User: What surface does this nanobody cover on its target, the acid stress chaperone HdeA from Rhodospirillales?

Target: MSKSIVTRLAAAALVTGSVLGTAGLAAAQDMNAMYSQYHQAIRAAEVCRDMKLDPATWSKVSTYIDQKINYEIPAGQRLTLIEAAKTDTRVLVEKKGCDSEDVGALLGLYDSELASL

Starting nanobody: QVQLQESGGGLVQPGGSLRLSCIASGRLSDFEIAGWFRQVPGKERTFVSGIGIDSGRTYYVNSVKGRFTISRDRAKNTVYLQMNSLKPEDTAVYYCAALDKLYPEVYWGQGTQVTVSS

Predicted starting complex, target first:
Amino acid sequence: MSKSIVTRLAAAALVTGSVLGTAGLAAAQDMNAMYSQYHQAIRAAEVCRDMKLDPATWSKVSTYIDQKINYEIPAGQRLTLIEAAKTDTRVLVEKKGCDSEDVGALLGLYDSELASL
Amino acid sequence: QVQLQESGGGLVQPGGSLRLSCIASGRLSDFEIAGWFRQVPGKERTFVSGIGIDSGRTYYVNSVKGRFTISRDRAKNTVYLQMNSLKPEDTAVYYCAALDKLYPEVYWGQGTQVTVSS
């Protein structure tokens, strides 16, 4: 699974917040990318803010993500995307730091959409 | 911390059967989804089959439908993969994976080798 392809599509899809209206393959890739980016945002917040979502918060967050995506991601793909997001975020933070623009974008996503849930 | 342990792999003739087991060190009810992936050397790990722990809903890739059956026994904290009508292309290391209900954590086992050789 190419990390760069999935990550780049996720960022673009989240910024627009819209369905692309293209073929089903393109729409499915957008939904996977959105799913991945939400998990990257959570991981960035956990690592950079020394926090851990408690079970009640995770329940609200996971429900929000599922509703926002409005598409059931198959079980195998969900497992793969979550693991890749954790790895990609750990590497990004190690390489660029929590004060970097790239990590800041993930923290901003967490703050704007997930932190108040 | 949760650990997953696979067993049941081995060498088998084409057309044969194997049953893989994945025992969780914690309660299986703590997971939303569990499943099996497989990896051939030099290739990416790929999804084989999954099961929703509470719902019992099962998922299979097309290449194994009708031949493989996933199940779970919550009392034994174990997920099973019954593999029938095995083919040489099923040869791989099989990994158990599980998604935690309460945290965005995926846990992986260490893998068990399945070899189908004529």
């Amino acid at each position: 699974m190419s990390k760069s392809i999935v990550t780049r599509l996720a960022a673009a899809a989240l910024v627009t917040g819209s369905v692309l209206g293209t073929a089903g393959l393109a729409a499915a890739q957008d939904m996977n990318a959105m799913y991945s980016q939400y998990h990257q945002a959570i991981r960035a917040a956990e690592v950079c803010r020394d926090m851990k979502l408690d079970p009640a918060t995770w329940s609200k967050v996971s429900t929000y993500i599922d509703q926002k995506i409005n598409y059931e991601i198959p079980a195998g793909q969900r497992l793969t995307l979550i693991e890749a997001a954790k790895t990609d975020t750990r590497v990004l933070v190690e390489k660029k730091g929590c004060d970097s623009e790239d990590v800041g974008a993930l923290l901003g996503l967490y703050d704007s959409e997930l932190a108040s849930l | 911390q949760v650990q997953l342990q696979e067993s049941g792999g081995g060498l088998v003739q084409p057309g044969g059967s194997l049953r893989l087991s994945c025992i969780a060190s914690g309660r299986l009810s703590d997971f939303e989804i569990a499943g099996w992936f497989r990896q051939v050397p030099g290739k990416e790990r790929t999804f084989v089959s999954g099961i929703g722990i509470d719902s019992g809903r099962t998922y299979y890739v097309n290449s194994v439908k009708g031949r493989f059956t996933i199940s779970r026994d919550r009392a034994k904290n174990t997920v099973y993969l019954q593999m029938n009508s095995l083919k040489p292309e099923d040869t791989a290391v099989y990994y158990c994976a599980a998604l935690d209900k309460l945290y965005p954590e995926v846990y992986w086992g260490q893998g068990t080798q399945v070899t189908v050789s004529s």

Model: It is modelled against a mostly helical face with adjoining loops. All structures and binding outcomes here are computed, not measured. Numbering runs sequentially along each chain, without an antibody scheme. Each mutant is compared with the reference, the best design so far.

User: What does L to I at position 99 do, in the binder's CDR3?

Model: The starting design has no reliable placement, so L99 has no known partner. The mutant ranks lower and is also unplaced, leaving no contacts to explain why.

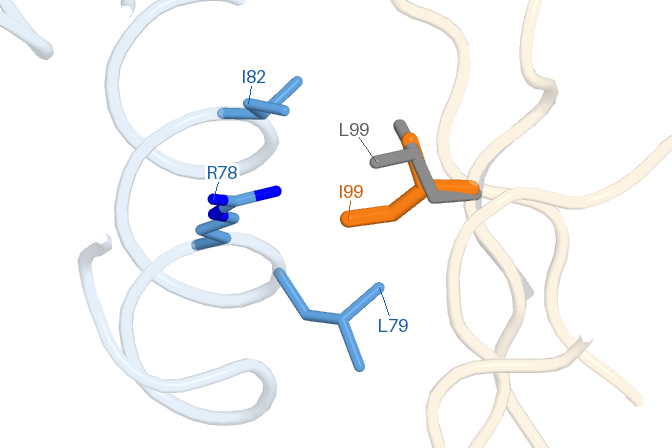
L to I at position 99 beside target R78, L79 and I82, with the old side chain gray, the new one orange and the target's residues blue. Throughout, dashed lines are the polar contacts of just the one model drawn; the text goes by what most predictions agree on, which may be fewer bonds.

User: And L to D at position 102 with V to L at position 106?

Model: Neither original CDR3 residue has dependable contacts. The predicted effect is negative, and the binding mode stays uncertain.

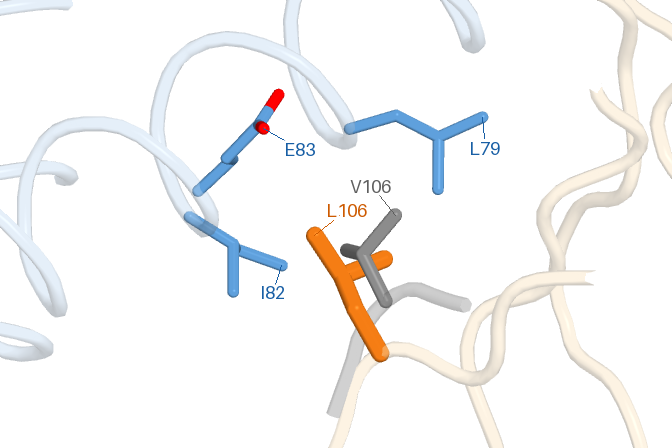
V to L at position 106, with target L79, I82 and E83.

User: What about E to Y at position 105?

Model: The partners of E105, also in CDR3, are unknown. Trading its charge for an aromatic ring is disfavored by the calculation, with no trustworthy structure to interpret.

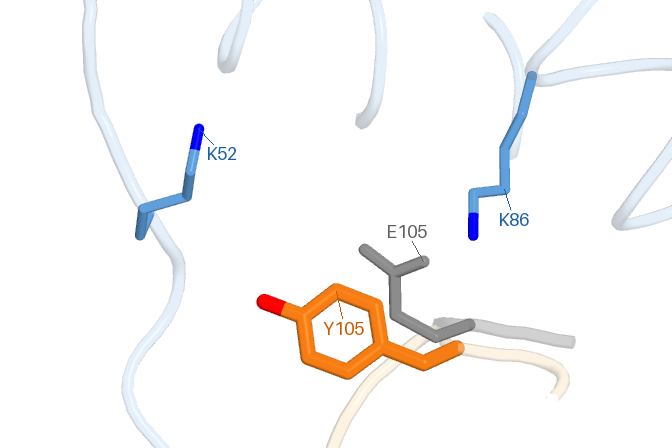
E to Y at position 105, with target K52 and K86.

User: L to P at position 99, plus L to R at position 102?

Model: Neither leucine has an established contact. Predicted binding is weaker, and the nanobody still does not settle.

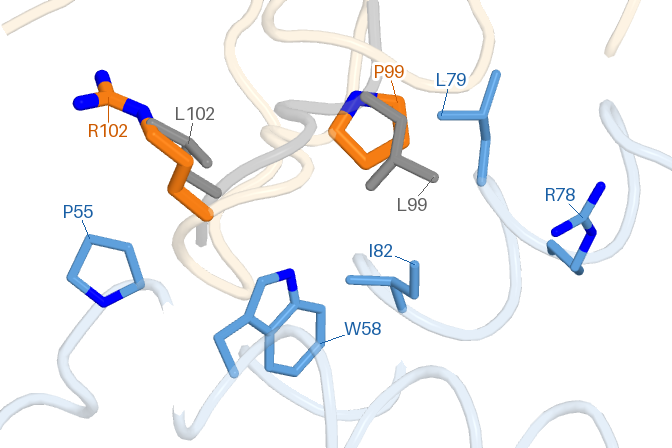
L to P at position 99 and L to R at position 102, with target P55, W58, R78, L79 and I82.

User: I to V at position 33 in CDR1, with V to Y at position 106?

Model: The original contacts are again undefined. This mutant ranks lower and its placement is uncertain, so the cause is unclear.

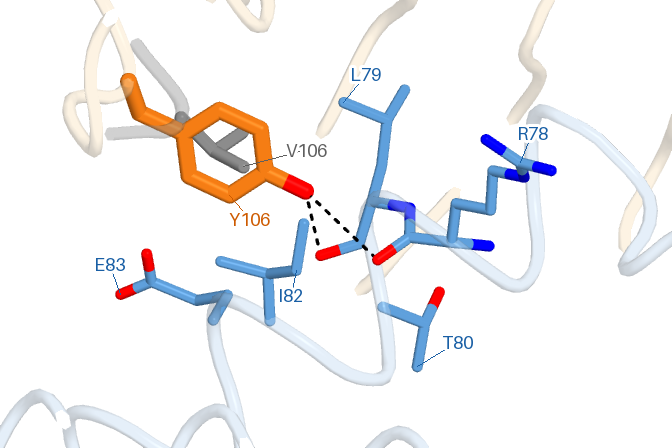
V to Y at position 106, with target R78, L79, T80, I82 and E83.

User: How about Y to S at position 103?

Model: Y103, in CDR3, has no assignable partner. The mutation is predicted to be strongly advantageous and enters the reference. The nanobody now adopts a defined position, with S103 grazing target W58. So light a contact suggests that the benefit comes from removing a bulky ring, perhaps letting the loop approach the helix.

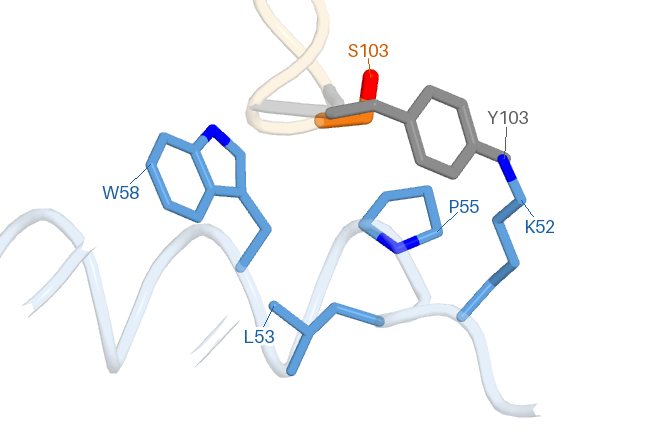
Y to S at position 103, with target K52, L53, P55 and W58.

User: Y to H at position 59, with D to S at position 100?

Model: Y59, in CDR2, rests against target P74 and A75, while D100 in CDR3 has no persistent contact. The pair ranks higher, and both are carried forward. H59 keeps only P74, and S100 brushes W58. Shedding a charge near that aromatic ring may help, but the two effects are not separated.

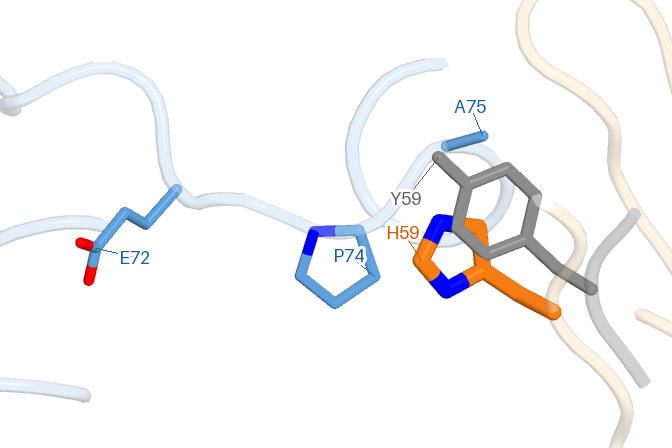
Y to H at position 59, with target E72, P74 and A75.

User: L to M at position 99, with V to W at position 106?

Model: L99 contacts target I82, and V106 nestles against L79, I82 and E83. Predicted binding is much weaker, and the defined placement is lost. Tryptophan may be too large for this largely hydrophobic spot, though methionine could contribute.

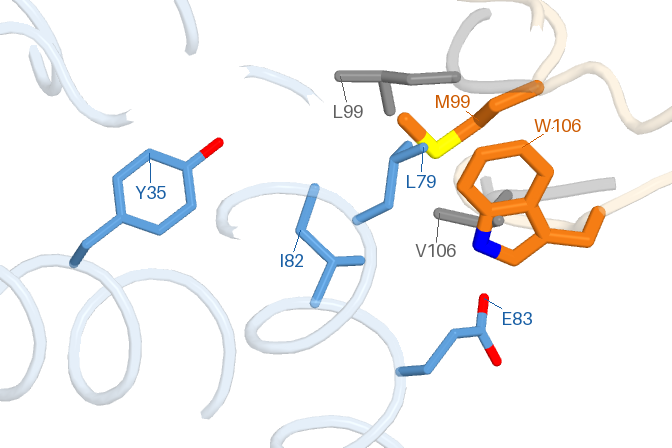
V to W at position 106 and L to M at position 99, with target Y35, L79, I82 and E83.

User: H to Y at position 59, with V to R at position 106?

Model: H59 touches target P74, and V106 covers L79, I82 and E83. The predicted effect is strongly negative, with no credible docking. Since tyrosine at 59 was compatible with docking earlier, suspicion falls on the long, charged arginine.

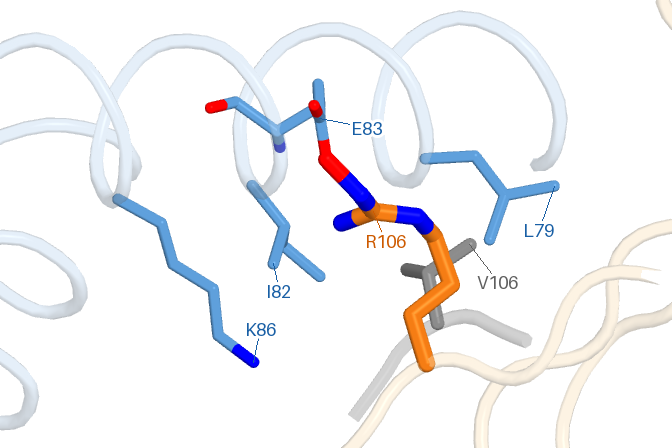
V to R at position 106, with target L79, I82, E83 and K86.

User: I to V at position 33, with S to G at position 103?

Model: I33 lies against target A75, R78 and L79, and in this reference the S103 backbone hydrogen-bonds to W58. The mutant ranks lower. Glycine keeps that bond, but the shorter valine loses R78. Reduced packing or a floppier loop could be responsible.

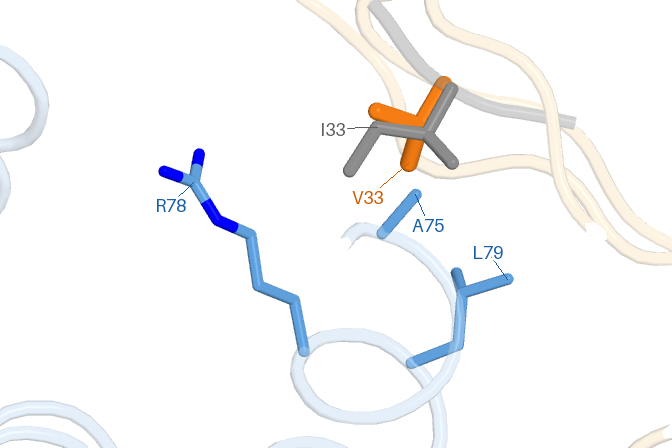
I to V at position 33, with target A75, R78 and L79.

User: H to Y at position 59, with S to V at position 103?

Model: H59 meets target P74, and S103 bonds to W58 through its backbone. The calculation disfavors the pair. Yet Y59 adds A75, V103 retains the bond, and binder P104 gains target I42, so the contacts do not account for the drop.

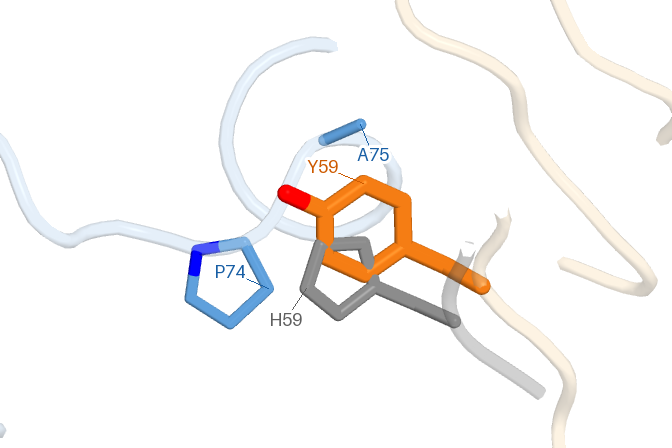
H to Y at position 59, with target P74 and A75.

User: K to S at position 101, with P to I at position 104?

Model: Within CDR3, the K101 backbone hydrogen-bonds to target W58, and P104 leans on that same tryptophan. The pair is predicted to be very damaging, and the placement becomes unreliable. Proline may hold the loop in shape, although losing lysine could also matter.

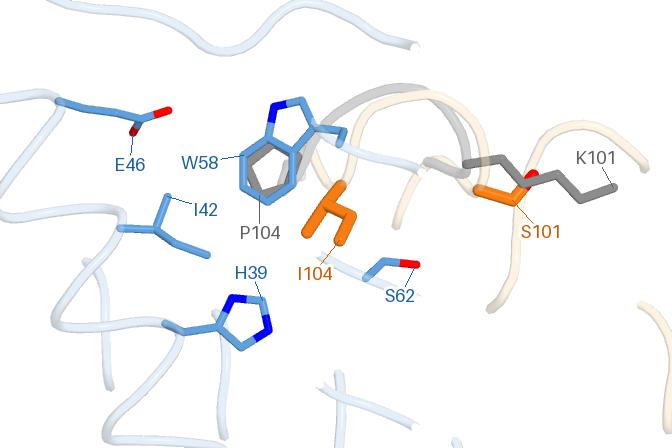
P to I at position 104 and K to S at position 101, with target H39, I42, E46, W58 and S62.

User: L to W at position 102, with P to Y at position 104?

Model: L102 sits on target P55, and P104 on W58. This mutant ranks far lower. W102 keeps P55, and Y104 reaches H39, W58, S62 and I82, hydrogen-bonding to S62. However, binder V106 loses I82. The larger rings may win their contacts by displacing the rest of the loop.

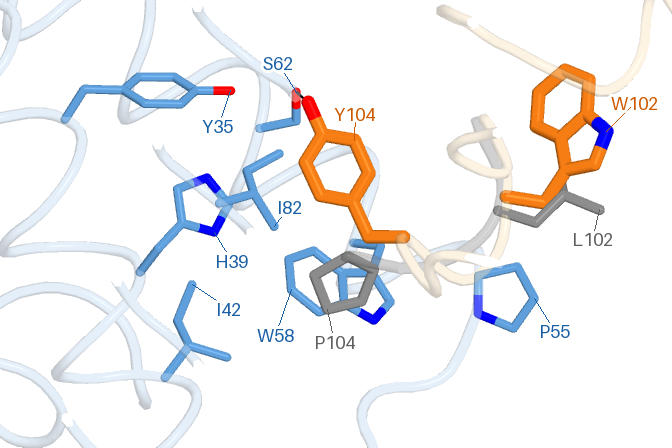
P to Y at position 104 and L to W at position 102, with target Y35, H39, I42, P55, W58, S62 and I82.

User: G to F at position 35, with P to L at position 104?

Model: G35, in CDR1, just skims target L79, while P104 contacts W58. Predicted binding is far weaker, with no stable arrangement. Phenylalanine may lack room, or the loop may need its proline.

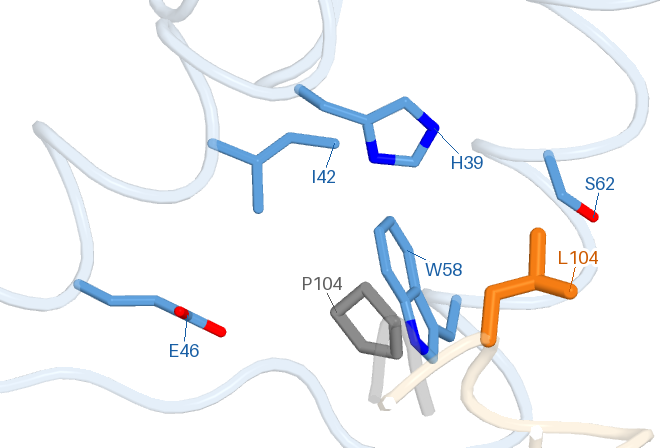
P to L at position 104, with target H39, I42, E46, W58 and S62.

User: E to M at position 32, with V to K at position 106?

Model: E32, in CDR1, forms a salt bridge with target R78 but lies near the like-charged D66. V106 contacts L79, I82 and E83. The calculation strongly disfavors the mutant and cannot place it with confidence. Every replacement of V106 so far is larger and ranks lower, suggesting limited space, though each comes with another mutation.

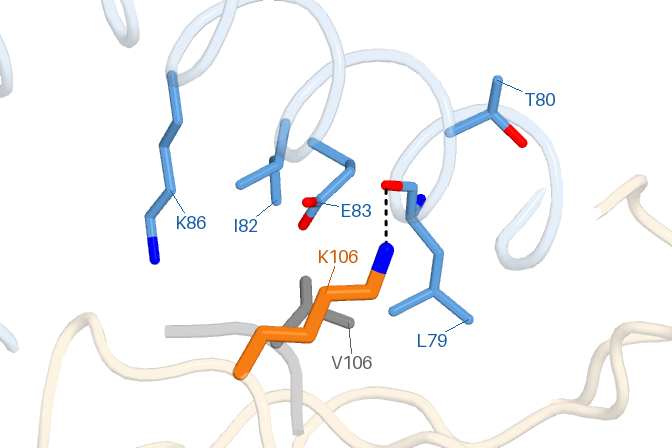
V to K at position 106, with target L79, T80, I82, E83 and K86.

User: G to S at position 50, with P to L at position 104?

Model: G50, in CDR2, makes a glancing contact with target A75, and P104 rests on W58. The predicted effect is strongly negative, and the docking is lost. Removing P104 is a recurring feature of large losses, which implicates it without clearing the serine.

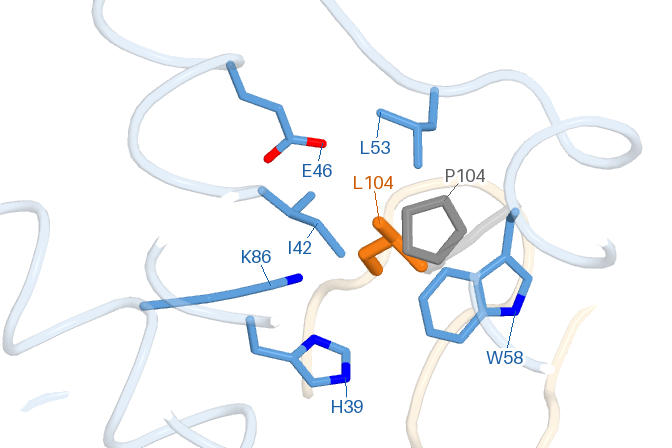
P to L at position 104, with target H39, I42, E46, L53, W58 and K86.

User: E to K at position 32, with G to I at position 52?

Model: E32 pairs with target R78 while close to D66, and G52 in CDR2 has no lasting contact. Predicted binding is stronger, so both join the reference. K32 forms a salt bridge with D66 and touches S62, while I52 covers A75. In CDR3, L99 gains contact with W58, the S100 backbone bonds to it, and P104 reaches I42. Turning repulsion into attraction and adding hydrophobic contact are both plausible contributors.

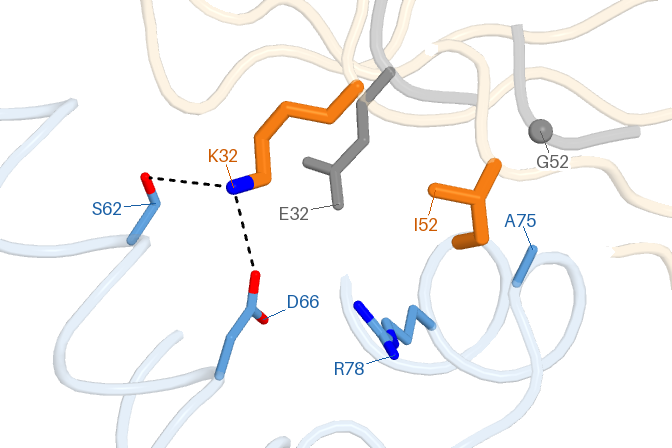
E to K at position 32 and G to I at position 52, with target S62, D66, A75 and R78.

User: On this reference, what about H to Y at position 59 with S to V at position 103?

Model: H59 still contacts target P74, and the S103 backbone bonds to W58. This time the pair is predicted to be tolerated, ranking about the same, and the reference stays. Y59 adds A75 and V103 keeps the bond, but K32 loses S62 and L99 loses W58. These shifts may cancel, and the pair's effect seems to depend on its background.

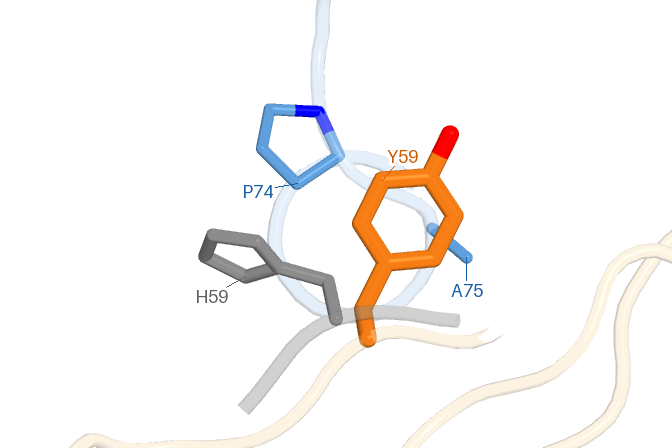
H to Y at position 59, with target P74 and A75.

User: I to V at position 33, with H to I at position 59?

Model: I33 contacts target A75, R78 and L79, and H59 contacts P74. The mutant ranks much lower. I59 keeps P74, but V33 again loses R78, and binder I52 slips off A75. Packing around that helix probably loosens, though neither mutation can be blamed alone.

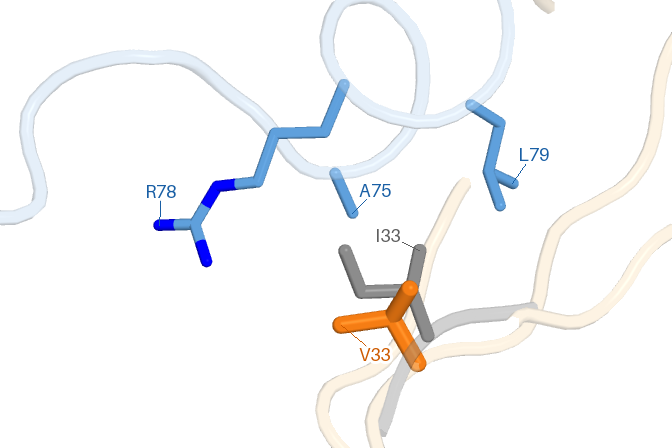
I to V at position 33, with target A75, R78 and L79.

User: Which design is best overall, and what does this target want?

Model: The best carries K32, I52, H59, S100 and S103. It ranks far above the start, with a moderately confident predicted interface.

Its sequence: QVQLQESGGGLVQPGGSLRLSCIASGRLSDFKIAGWFRQVPGKERTFVSGIIIDSGRTHYVNSVKGRFTISRDRAKNTVYLQMNSLKPEDTAVYYCAALSKLSPEVYWGQGTQVTVSS

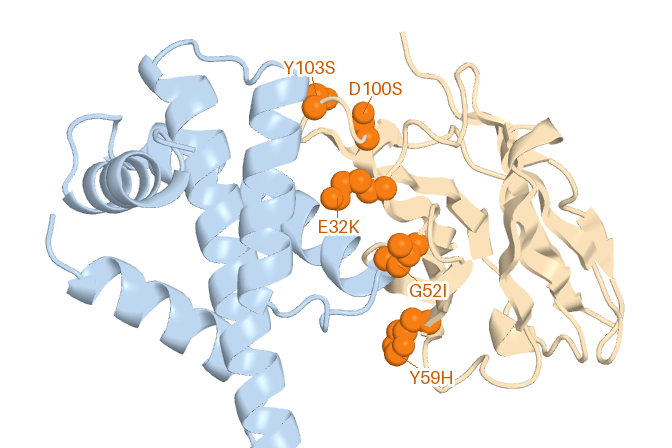
The whole final complex, with the target pale blue, the binder pale orange and side chains that differ from the start as orange spheres.

The predictions favor a CDR3 that wraps target W58, with backbone hydrogen bonds from binder positions 100, 101 and 103. Serine at 103 is the only gain traced to a single mutation. L99 and P104 supply nonpolar contact with W58, and L102 covers P55.

Along the target stretch from P74 to E83, they favor aliphatic side chains at binder 33, 52 and 106, with H59 against P74. Framework F37, F47 and W108 meet target L79, G76 and E83 respectively. Opposite charges complete the site: binder K32 faces D66, and E105 faces K86, though it also lies near the like-charged E46.

The predictions argue against tyrosine at 103 and, from paired mutations only, against replacing P104, shortening I33, or putting larger or charged side chains at 106. Extra contacts alone do not ensure stronger predicted binding.